# Mutations in a minibinder against a DUF309 domain-containing protein

The target is a DUF309 domain-containing protein from Gemmatimonadota.

Target sequence: MTPPRALPPEYRQFVDEFNRGWYWASHETLEDAWRRTRSEFYHGLILVASAFVHVQRENAHGVAAQIDKAVAALSAYRPQYLGLDVTRLIDHLREVRTVRHDLTRSEGGARGIARPLLRLEERLVHGTEPELDPE

Starting binder sequence: MEWLIDLLRRGMSDAESEAIYWRLRDERKRLKAAGGDPARIRELRRQVDLLFVTWRAGFTTEELEAEIRRYQ

Folding the sequences together gives this model.
């Protein structure tokens, strides 16, 4: 049996920060990896973090714009990639996009938007998964 | 900050935005590591933040101006 591939440290740190609601910090953590690899998966995750910065700022248009780009970037990695259930994440993003106008309600705001939790599941990591984009 | 606001109003390609973003981010990290002027480091952080939230967002002019006001 081939042992699971070790996940990149920046990716693990991103997931931890993202799950704590530290969306600005999380995107900064992954940016060096994205700059170096040009990975569209990392690009998509950075865009997810950006969307939730917009949630925190109650900017519904920014939420929709960044979610659309994140979904486009992440769609190729369905159903799962690097320990993440990508289909589940995309489904959650689409739900947030649908309810984004709750940000403009006087009694809801950002508190009414369910925050996603990214769970890294080792059973979803394959030792032979292709590398991210070669660039 | 006025130079970045001028560029955002004129519009930048993704490549231009990315180049400026990395330059500002790298400079901030360099100054921070060197114990540089805290006011300059804070200014660079505000510029990086503004560019990050406006880059690739597809804002209308009104939305861009609203975001700019958050940083002024």
């Amino acid at each position: 049996m081939t042992p699971p591939r070790a996940l990149p440290p920046e990716y693990r740190q991103f997931v931890d920060e993202f799950n704590r609601g530290w969306y600005w910090a999380s995107h900064e953590t992954l940016e060096d990896a994205w700059r170096r690899t040009r990975s569209e998966f990392y690009h998509g995750l950075i865009l997810v973090a950006s969307a939730f910065v917009h949630v925190q700022r109650e900017n519904a248009h920014g939420v929709a714009a960044q979610i659309d780009k994140a979904v486009a970037a992440l769609s190729a990695y369905r159903p799962q990639y690097l320990g993440l259930d990508v289909t589940r994440l995309i489904d959650h993003l689409r739900e947030v996009r649908t309810v984004r106008h709750d940000l403009t309600r006087s009694e809801g705001g950002a508190r009414g938007i369910a925050r996603p939790l990214l769970r890294l599941e080792e059973r979803l990591v394959h030792g032979t998964e292709p590398e991210l984009d070669p660039e | 900050m006025e130079w970045l606001i001028d560029l955002l109003r004129r519009g930048m390609s993704d490549a231009e935005s990315e180049a400026i973003y990395w330059r500002l981010r790298d400079e901030r990290k360099r100054l921070k590591a060197a114990g540089g002027d805290p006011a300059r480091i804070r200014e660079l952080r505000r510029q990086v933040d503004l560019l990050f939230v406006t880059w690739r967002a597809g804002f209308t002019t009104e939305e861009l101006e609203a975001e700019i006001r958050r940083y002024q």

All structures and outcomes described here are computed predictions, and none has been measured.

## Glu18Lys and Arg25Leu

Relative to the starting design, which is the initial baseline, Glu18Lys with Arg25Leu makes the predicted interaction much weaker. In binder helix 2, Glu18 forms a salt bridge with target Arg38, while Arg25 pairs with target Glu31 and Asp32 and hydrogen bonds to the backbone of target Glu28. The variant cannot be placed reliably on the target. Lost charge complementarity is a likely cause, and the baseline is kept.

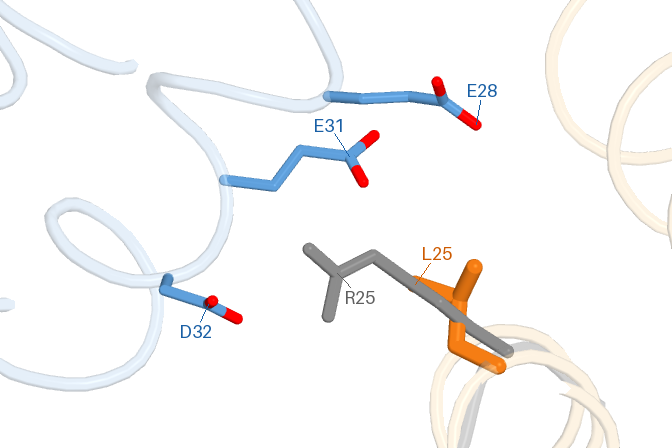
Arg25Leu is overlaid on the earlier pose near target Glu28, Glu31 and Asp32, with the old side chain gray, the new one orange and target residues blue. Each close-up shows one of several predicted models, with close polar atoms joined by dashes; the description keeps to bonds found in a majority of the models.

## Trp22Arg and Asp49Ile

In a word, the predicted result of Trp22Arg with Asp49Ile is worse. Binder Trp22, in helix 2, lies against target Glu31, Trp34 and Arg35. Arginine gives up this packing and brings a positive charge close to target Arg35, and neighboring binder Tyr21 loses its contacts with target His27 and Glu31. In helix 3, Ile49 rests on target Trp24 as the aspartate does, which suggests that the trouble lies mainly in helix 2, although neither mutation is tested alone. Neither is kept.

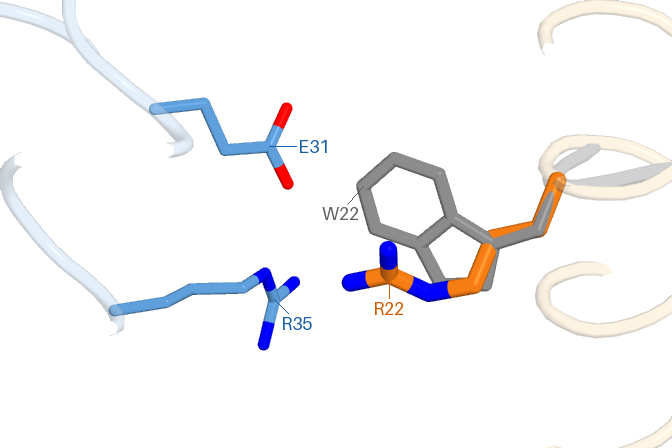
Trp22Arg is shown with target Glu31 and Arg35, with the old binder overlaid on the new pose.

## Phe52Arg and Tyr71Arg

The computed effect of Phe52Arg with Tyr71Arg is strongly unfavorable for binding. Phe52, in binder helix 3, sits against target Trp24, His27 and Ser50, and Tyr71, in helix 4, hydrogen bonds to target Arg57. No dependable complex emerges for the variant, which is dropped. A flexible, charged side chain probably substitutes poorly for the phenyl ring, and Arg71 may also repel target Arg57.

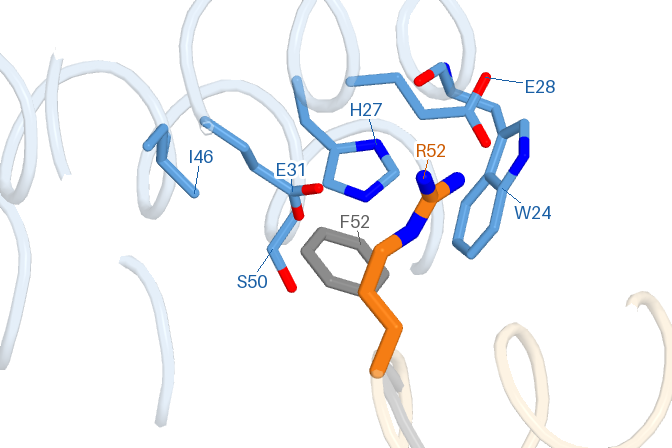
Phe52Arg is overlaid on the earlier pose among target Trp24, His27, Glu28, Glu31, Ile46 and Ser50.

## Lys29Leu and Phe52Gly

Where Lys29Leu and Phe52Gly are made, predicted affinity falls sharply. Leucine cannot form the salt bridge between Lys29, in binder helix 2, and target Asp32. Glycine removes the ring that meets target Trp24, His27 and Ser50, and it also tends to destabilize helices. The variant's position on the target is uncertain, so these explanations are inferred from the baseline, which stays in place.

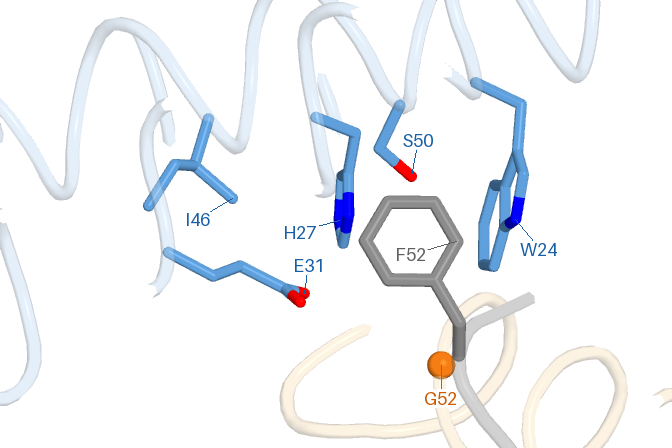
Phe52Gly is shown with target Trp24, His27, Glu31, Ile46 and Ser50.

## Tyr21Phe and Asp49Asn

Following Tyr21Phe and Asp49Asn, the complex shows severely impaired predicted binding. Tyr21, in binder helix 2, hydrogen bonds to target His27 and Glu31 and leans on the latter, while binder Asp49 contacts target Trp24. The mutations remove a hydroxyl and a charge with little change in shape, yet no binding mode is assigned with confidence. The hydroxyl's bond to target Glu31 may matter, but its role cannot be separated from the change at position 49. The baseline stands.

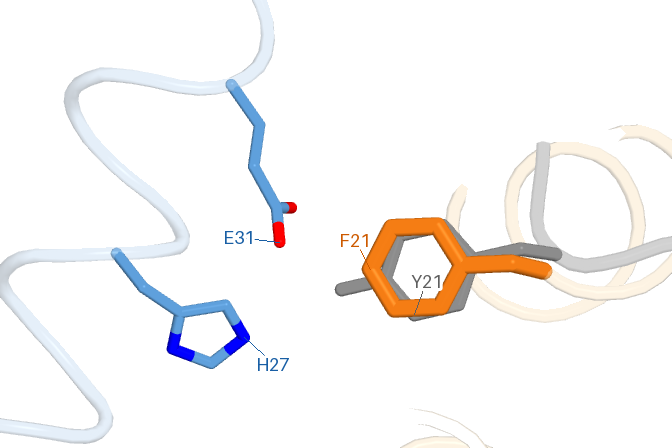
Tyr21Phe is shown with target His27 and Glu31.

## Arg25Val and Asp49Gln

Compared with the baseline, Arg25Val with Asp49Gln makes the modelled interaction much weaker. Valine has neither the reach nor the charge with which binder Arg25 engages target Glu31 and Asp32, and it suits a helix less well. Glutamine lengthens and neutralizes the binder side chain next to target Trp24. The variant has no reliable placement and is set aside. As with Arg25Leu, the result is consistent with a need for positive charge opposite this acidic patch.

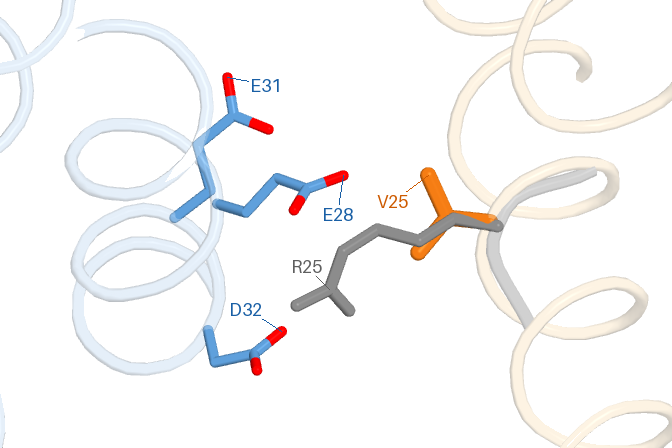
Arg25Val is shown with target Glu28, Glu31 and Asp32.

## Val53Met and Phe59Leu

The prediction for Val53Met with Phe59Leu is, in a word, better. Binder Val53, in helix 3, contacts target Arg57 and makes a backbone hydrogen bond to target His54. Methionine keeps these and adds packing against target Trp24, Val53 and His54. In the following binder loop, Phe59 rests on target His54, whereas Leu59 only grazes target His54, Asn59 and Gly62.

Elsewhere, binder Arg45 exchanges its contact with target Trp24 for a salt bridge to target Glu28, and binder Thr60 settles against target His61. The gain comes even though binder Asp49 nears the like charge of target Glu28 and binder Tyr21 loses its bond to target His27. Fuller coverage of the target's nonpolar surface is a plausible reason, though neither mutation is isolated. Both enter the baseline.

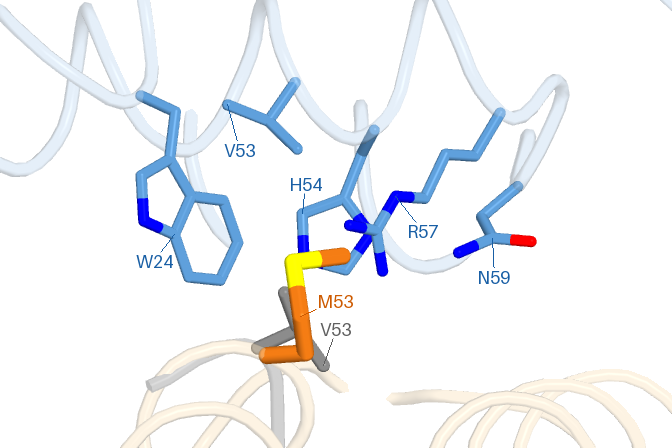
Binder Val53Met is shown with target Trp24, Val53, His54, Arg57 and Asn59.

## Met53Ile and Arg56Gly

The predicted effect of Met53Ile with Arg56Gly is favorable for binding. Binder Ile53 no longer reaches target Arg57, but retains the packing against target Trp24, Val53 and His54 and the backbone hydrogen bond. In the binder loop, Arg56 lies along target Lys69, placing positive charges together. Glycine removes that side chain while preserving the backbone hydrogen bond to Lys69. Relief of repulsion may outweigh the lost packing, and the more rigid isoleucine may also help. This variant becomes the baseline.

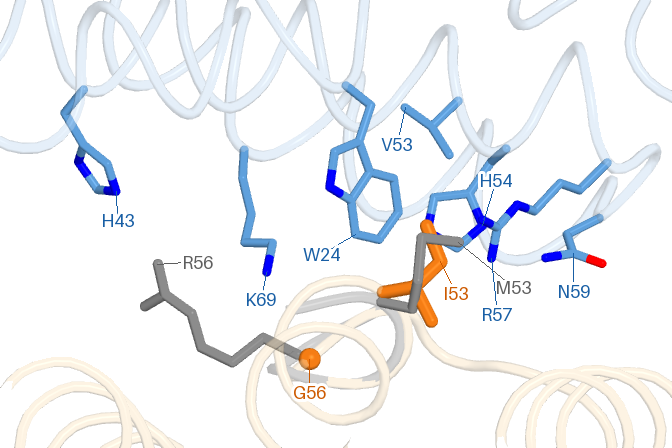
Met53Ile and Arg56Gly are shown with target Trp24, His43, Val53, His54, Arg57, Asn59 and Lys69.

## Phe52Leu and Tyr71Ala

With Phe52Leu and Tyr71Ala, the binder's expected affinity drops steeply. Leu52 still meets target Trp24 and His27 but, unlike phenylalanine, does not reach target Ser50. Ala71 has no lasting contact, whereas the tyrosine both hydrogen bonds to and lies against target Arg57. Binder Glu63 also loses its bond to the backbone of target His61. The smaller side chains appear to leave their sites underfilled, and neither is adopted.

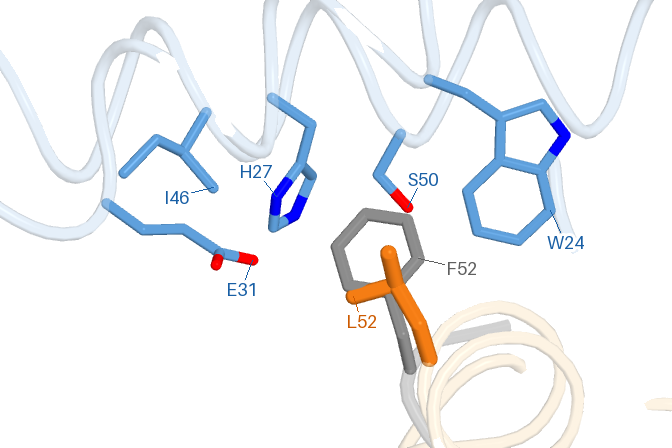
Phe52Leu is shown with target Trp24, His27, Glu31, Ile46 and Ser50.

## Arg25Met and Ala57Thr

After Arg25Met and Ala57Thr, the modelled complex shows impaired binding. Binder Met25 lies against target Glu31 but forfeits the salt bridges to it and to target Asp32, and binder Tyr21 and Trp22 stop packing against that glutamate. In the binder loop, Thr57 makes firmer contact with target His54 and Gln66 than alanine does. Binder Phe52 also reaches target Ile46, and the Trp55 backbone bonds to target Lys69. These additions apparently fail to offset the losses along helix 2, and the baseline is retained.

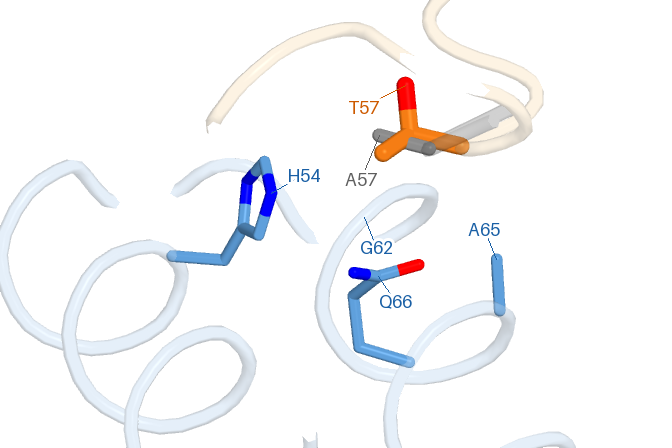
Ala57Thr is shown with target His54, Gly62, Ala65 and Gln66.

## Phe52Met and Leu59Phe

Relative to the baseline, Phe52Met with Leu59Phe makes the predicted interaction much weaker. Binder Met52 keeps target Trp24 and His27 but trades target Ser50 for target Val53, and binder Ile53 loses contact with target Trp24. Leu59 touches target Asn59 in this baseline, and the restored phenylalanine adds target His61 and Gly62. Salt bridges also rearrange, with binder Arg28 replacing Arg45 at target Glu28, and binder Glu18 and Asp49 engaging target Arg38 and Arg57, respectively. The new contacts may count for less than the fit around target Trp24. The variant is discarded.

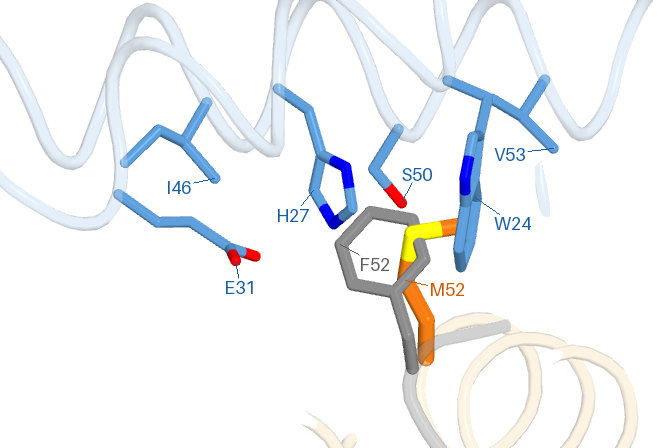
Phe52Met is shown with target Trp24, His27, Glu31, Ile46, Ser50 and Val53.

## Asp26Tyr and Ile53His

In short, Asp26Tyr with Ile53His is predicted to be far worse. Tyrosine removes the charge that pairs Asp26, in binder helix 2, with target Arg35. Histidine introduces a polar ring where binder Ile53 meets target Trp24, Val53 and His54. Either could disrupt the interface, but the variant's placement is too uncertain to show how. The baseline is unchanged.

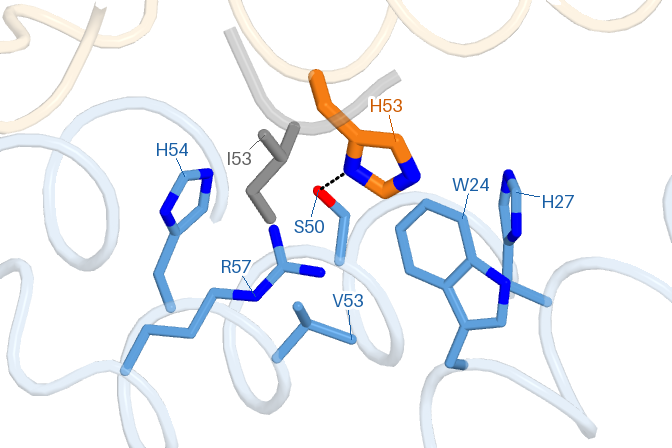
Ile53His is shown with target Trp24, His27, Ser50, Val53, His54 and Arg57.

## Asp26Ala and Arg70Glu

The modelled effect of Asp26Ala with Arg70Glu is unfavorable for binding. Binder Ala26 loses the salt bridge to target Arg35 and finds no consistent partner. In binder helix 4, Arg70 lies against target Arg57 despite their like charges. Glutamate might seem a natural match, but Glu70 only brushes that arginine and forms no salt bridge. Giving up contacts at both sites probably explains the result, and neither mutation is kept.

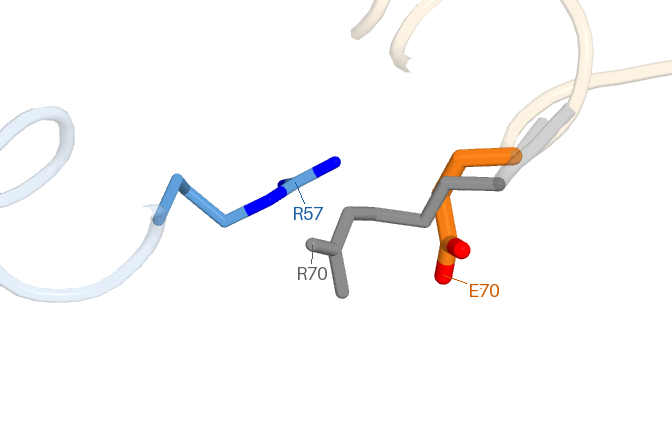
Arg70Glu is shown with target Arg57.

## Asp26Glu and Lys29Phe

Where Asp26Glu and Lys29Phe are made, predicted affinity slips. Binder Glu26 preserves the salt bridge with target Arg35, while Phe29 abandons the one with target Asp32 and only skims target Arg35. Binder Phe52 gains contact with target Ile46, but Trp22 parts from target Glu31, and binder Gly56 and Glu63 lose hydrogen bonds to target Lys69 and the His61 backbone, respectively. The missing charge at position 29 is a plausible contributor. The baseline remains.

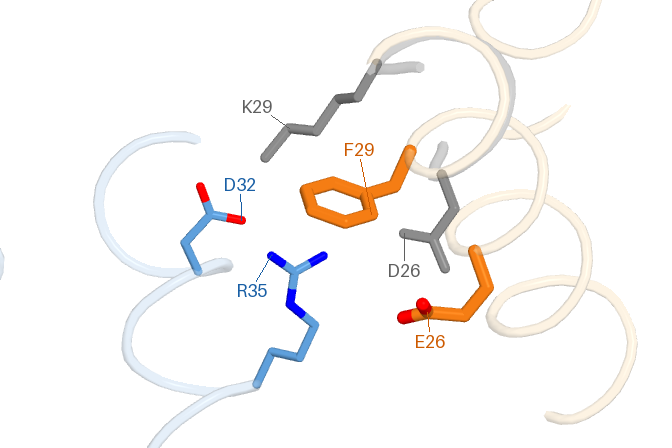
Asp26Glu and Lys29Phe are shown with target Asp32 and Arg35.

## Trp55Phe and Tyr71His

Following Trp55Phe and Tyr71His, computed binding is impaired. At binder loop position 55, either ring makes only marginal contact with target Gln66 and Lys69. His71 loses the tyrosine's hydrogen bond and packing with target Arg57, leaving glancing contacts with it and target Trp24. Binder Glu63 also loses its bond to the target His61 backbone. Histidine may be too short to stand in for tyrosine here, and the variant is not carried forward.

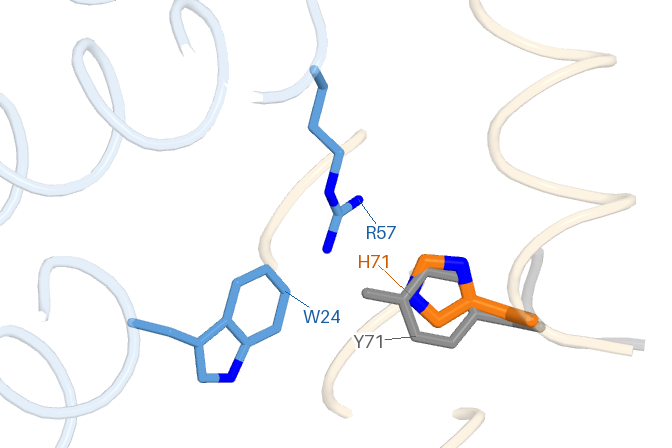
Tyr71His is shown with target Trp24 and Arg57.

## Ala57Ile and Arg70Asn

Against the baseline, Ala57Ile with Arg70Asn makes the expected interaction much weaker. Binder Ile57 presses against target Gly62, Ala65 and Gln66, which alanine touches only lightly, while Asn70 gives up most of the contact with target Arg57. Binder Ile53 loses its backbone bond to target His54, and binder Thr60 and Glu63 lose packing with target His61 and Asn59, respectively. Extra bulk may lever the loop away from the target, although the shorter residue at position 70 could also contribute. Both mutations are dropped.

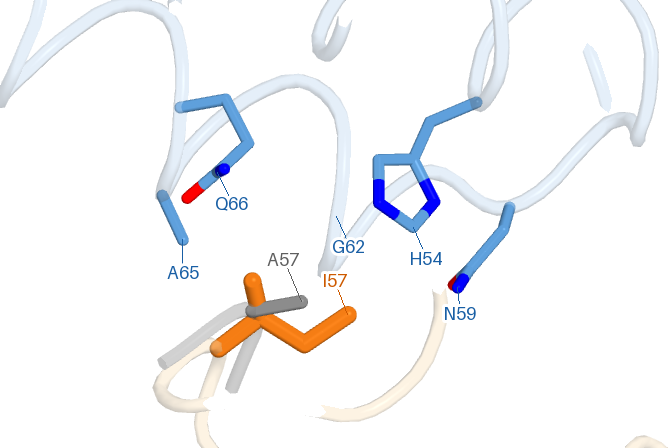
Ala57Ile is shown with target His54, Asn59, Gly62, Ala65 and Gln66.

## Glu67Gln and Tyr71Trp

Put briefly, the prediction for Glu67Gln with Tyr71Trp is far worse. Glu67, in binder helix 4, forms a salt bridge with target Arg57 and a hydrogen bond to target Asn59, whereas glutamine offers only a hydrogen bond to the arginine. Trp71 lacks the tyrosine's hold on target Arg57 and makes no persistent contact. Binder Tyr21, Arg25 and Val48 gain contacts, but Arg45 separates from target Glu28 and Ile53 from target Trp24. A looser grip on target Arg57 may let the binder shift. The baseline is kept.

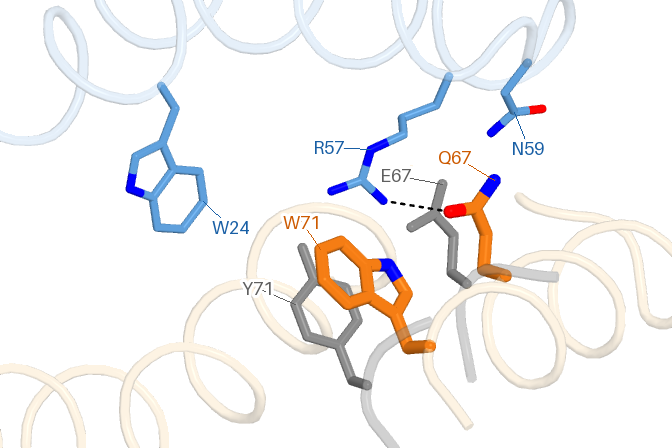
Glu67Gln and Tyr71Trp are shown with target Trp24, Arg57 and Asn59.

## Trp55Ile and Ala66Arg

The computed effect of Trp55Ile with Ala66Arg is favorable for binding. Binder Ile55, like the tryptophan, scarcely meets target Gln66 and Lys69. In binder helix 4, Ala66 has no regular partner, but arginine reaches the backbone of target Arg57 and Glu58 and also hydrogen bonds to target Asn59. A long hydrogen bond donor suits the carbonyl groups exposed where a target helix turns into a loop. These bonds are a likely source of the gain, although Ile55 may contribute. Both mutations join the baseline.

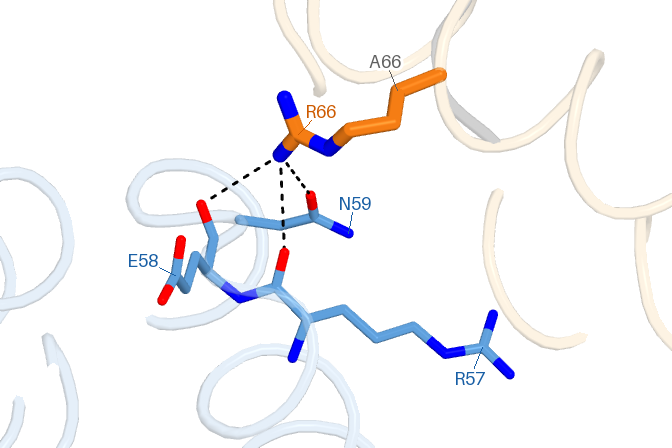
Ala66Arg is shown with target Arg57, Glu58 and Asn59.

## Phe52Arg and Ile53Phe

With Phe52Arg and Ile53Phe, modelled affinity falls sharply. Binder Arg52 stays against target His27 but leaves target Trp24 and Ser50, forming salt bridges with target Glu28 and Glu31. Binder Phe53 spreads over target Trp24, His27, Ser50 and Val53, keeping the backbone bond to target His54 but not the packing. Binder Arg66 loses its bond to the target Arg57 backbone. Neither new salt bridges nor a ring supplied from the next position seems to replace the original nonpolar pair, and the baseline stands.

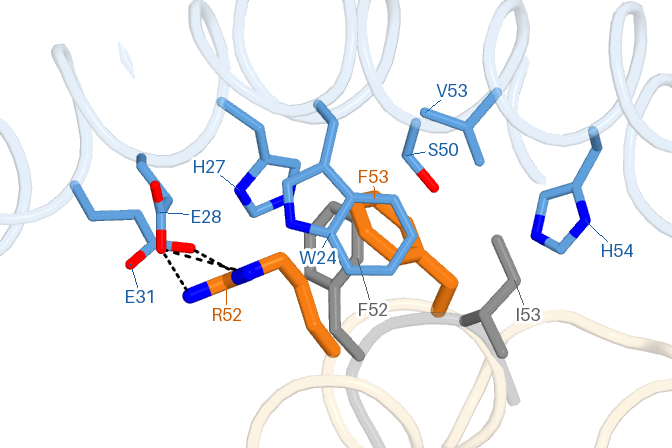
Ile53Phe and Phe52Arg are shown with target Trp24, His27, Glu28, Glu31, Ser50, Val53 and His54.

## The resulting design

The best design carries Val53Ile, Trp55Ile, Arg56Gly, Phe59Leu and Ala66Arg. It is predicted to bind far better than the starting design, and its interface is modelled with confidence.

Final binder sequence: MEWLIDLLRRGMSDAESEAIYWRLRDERKRLKAAGGDPARIRELRRQVDLLFITIGAGLTTEELEREIRRYQ

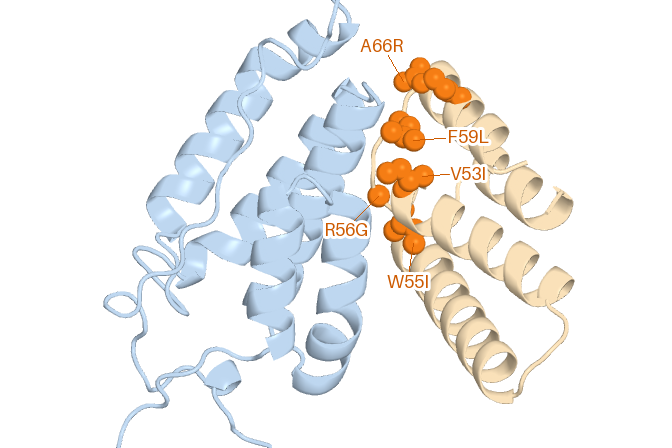
The whole final complex is shown with the target pale blue, the binder pale orange and the side chains that differ from the start as orange spheres.

## What the predictions favor against this target

Because the mutations come in pairs, preferences at single positions are inferences. At the center, the predictions favor binder Phe52 against target Trp24, His27 and Ser50, beside isoleucine or methionine at position 53 against target Trp24, Val53 and His54. Every variant that replaces Phe52, or puts a ring at position 53, fares far worse.

Along binder helix 2, they favor matched charges, with Arg25 and Lys29 opposite the acidic patch of target Glu31 and Asp32, and an acid at position 26 opposite target Arg35. Binder Tyr21 and Trp22 add aromatic packing around target Glu31. Every variant with a nonpolar replacement for one of these charges loses ground.

In the binder loop, they favor small residues at positions 56 and 57, whose backbones bond to target Lys69 and Gly62, respectively. In helix 4, they favor acidic Glu67, long Arg70 and hydroxyl-bearing Tyr71 around target Arg57, with Glu63 and Arg66 hydrogen bonding to the target stretch from Arg57 to His61.

The changes to avoid, according to these predictions, are added bulk at binder position 57, positive charge at positions 22 and 56, substitutes for Tyr71, and new contacts obtained at the expense of the fit around target Trp24.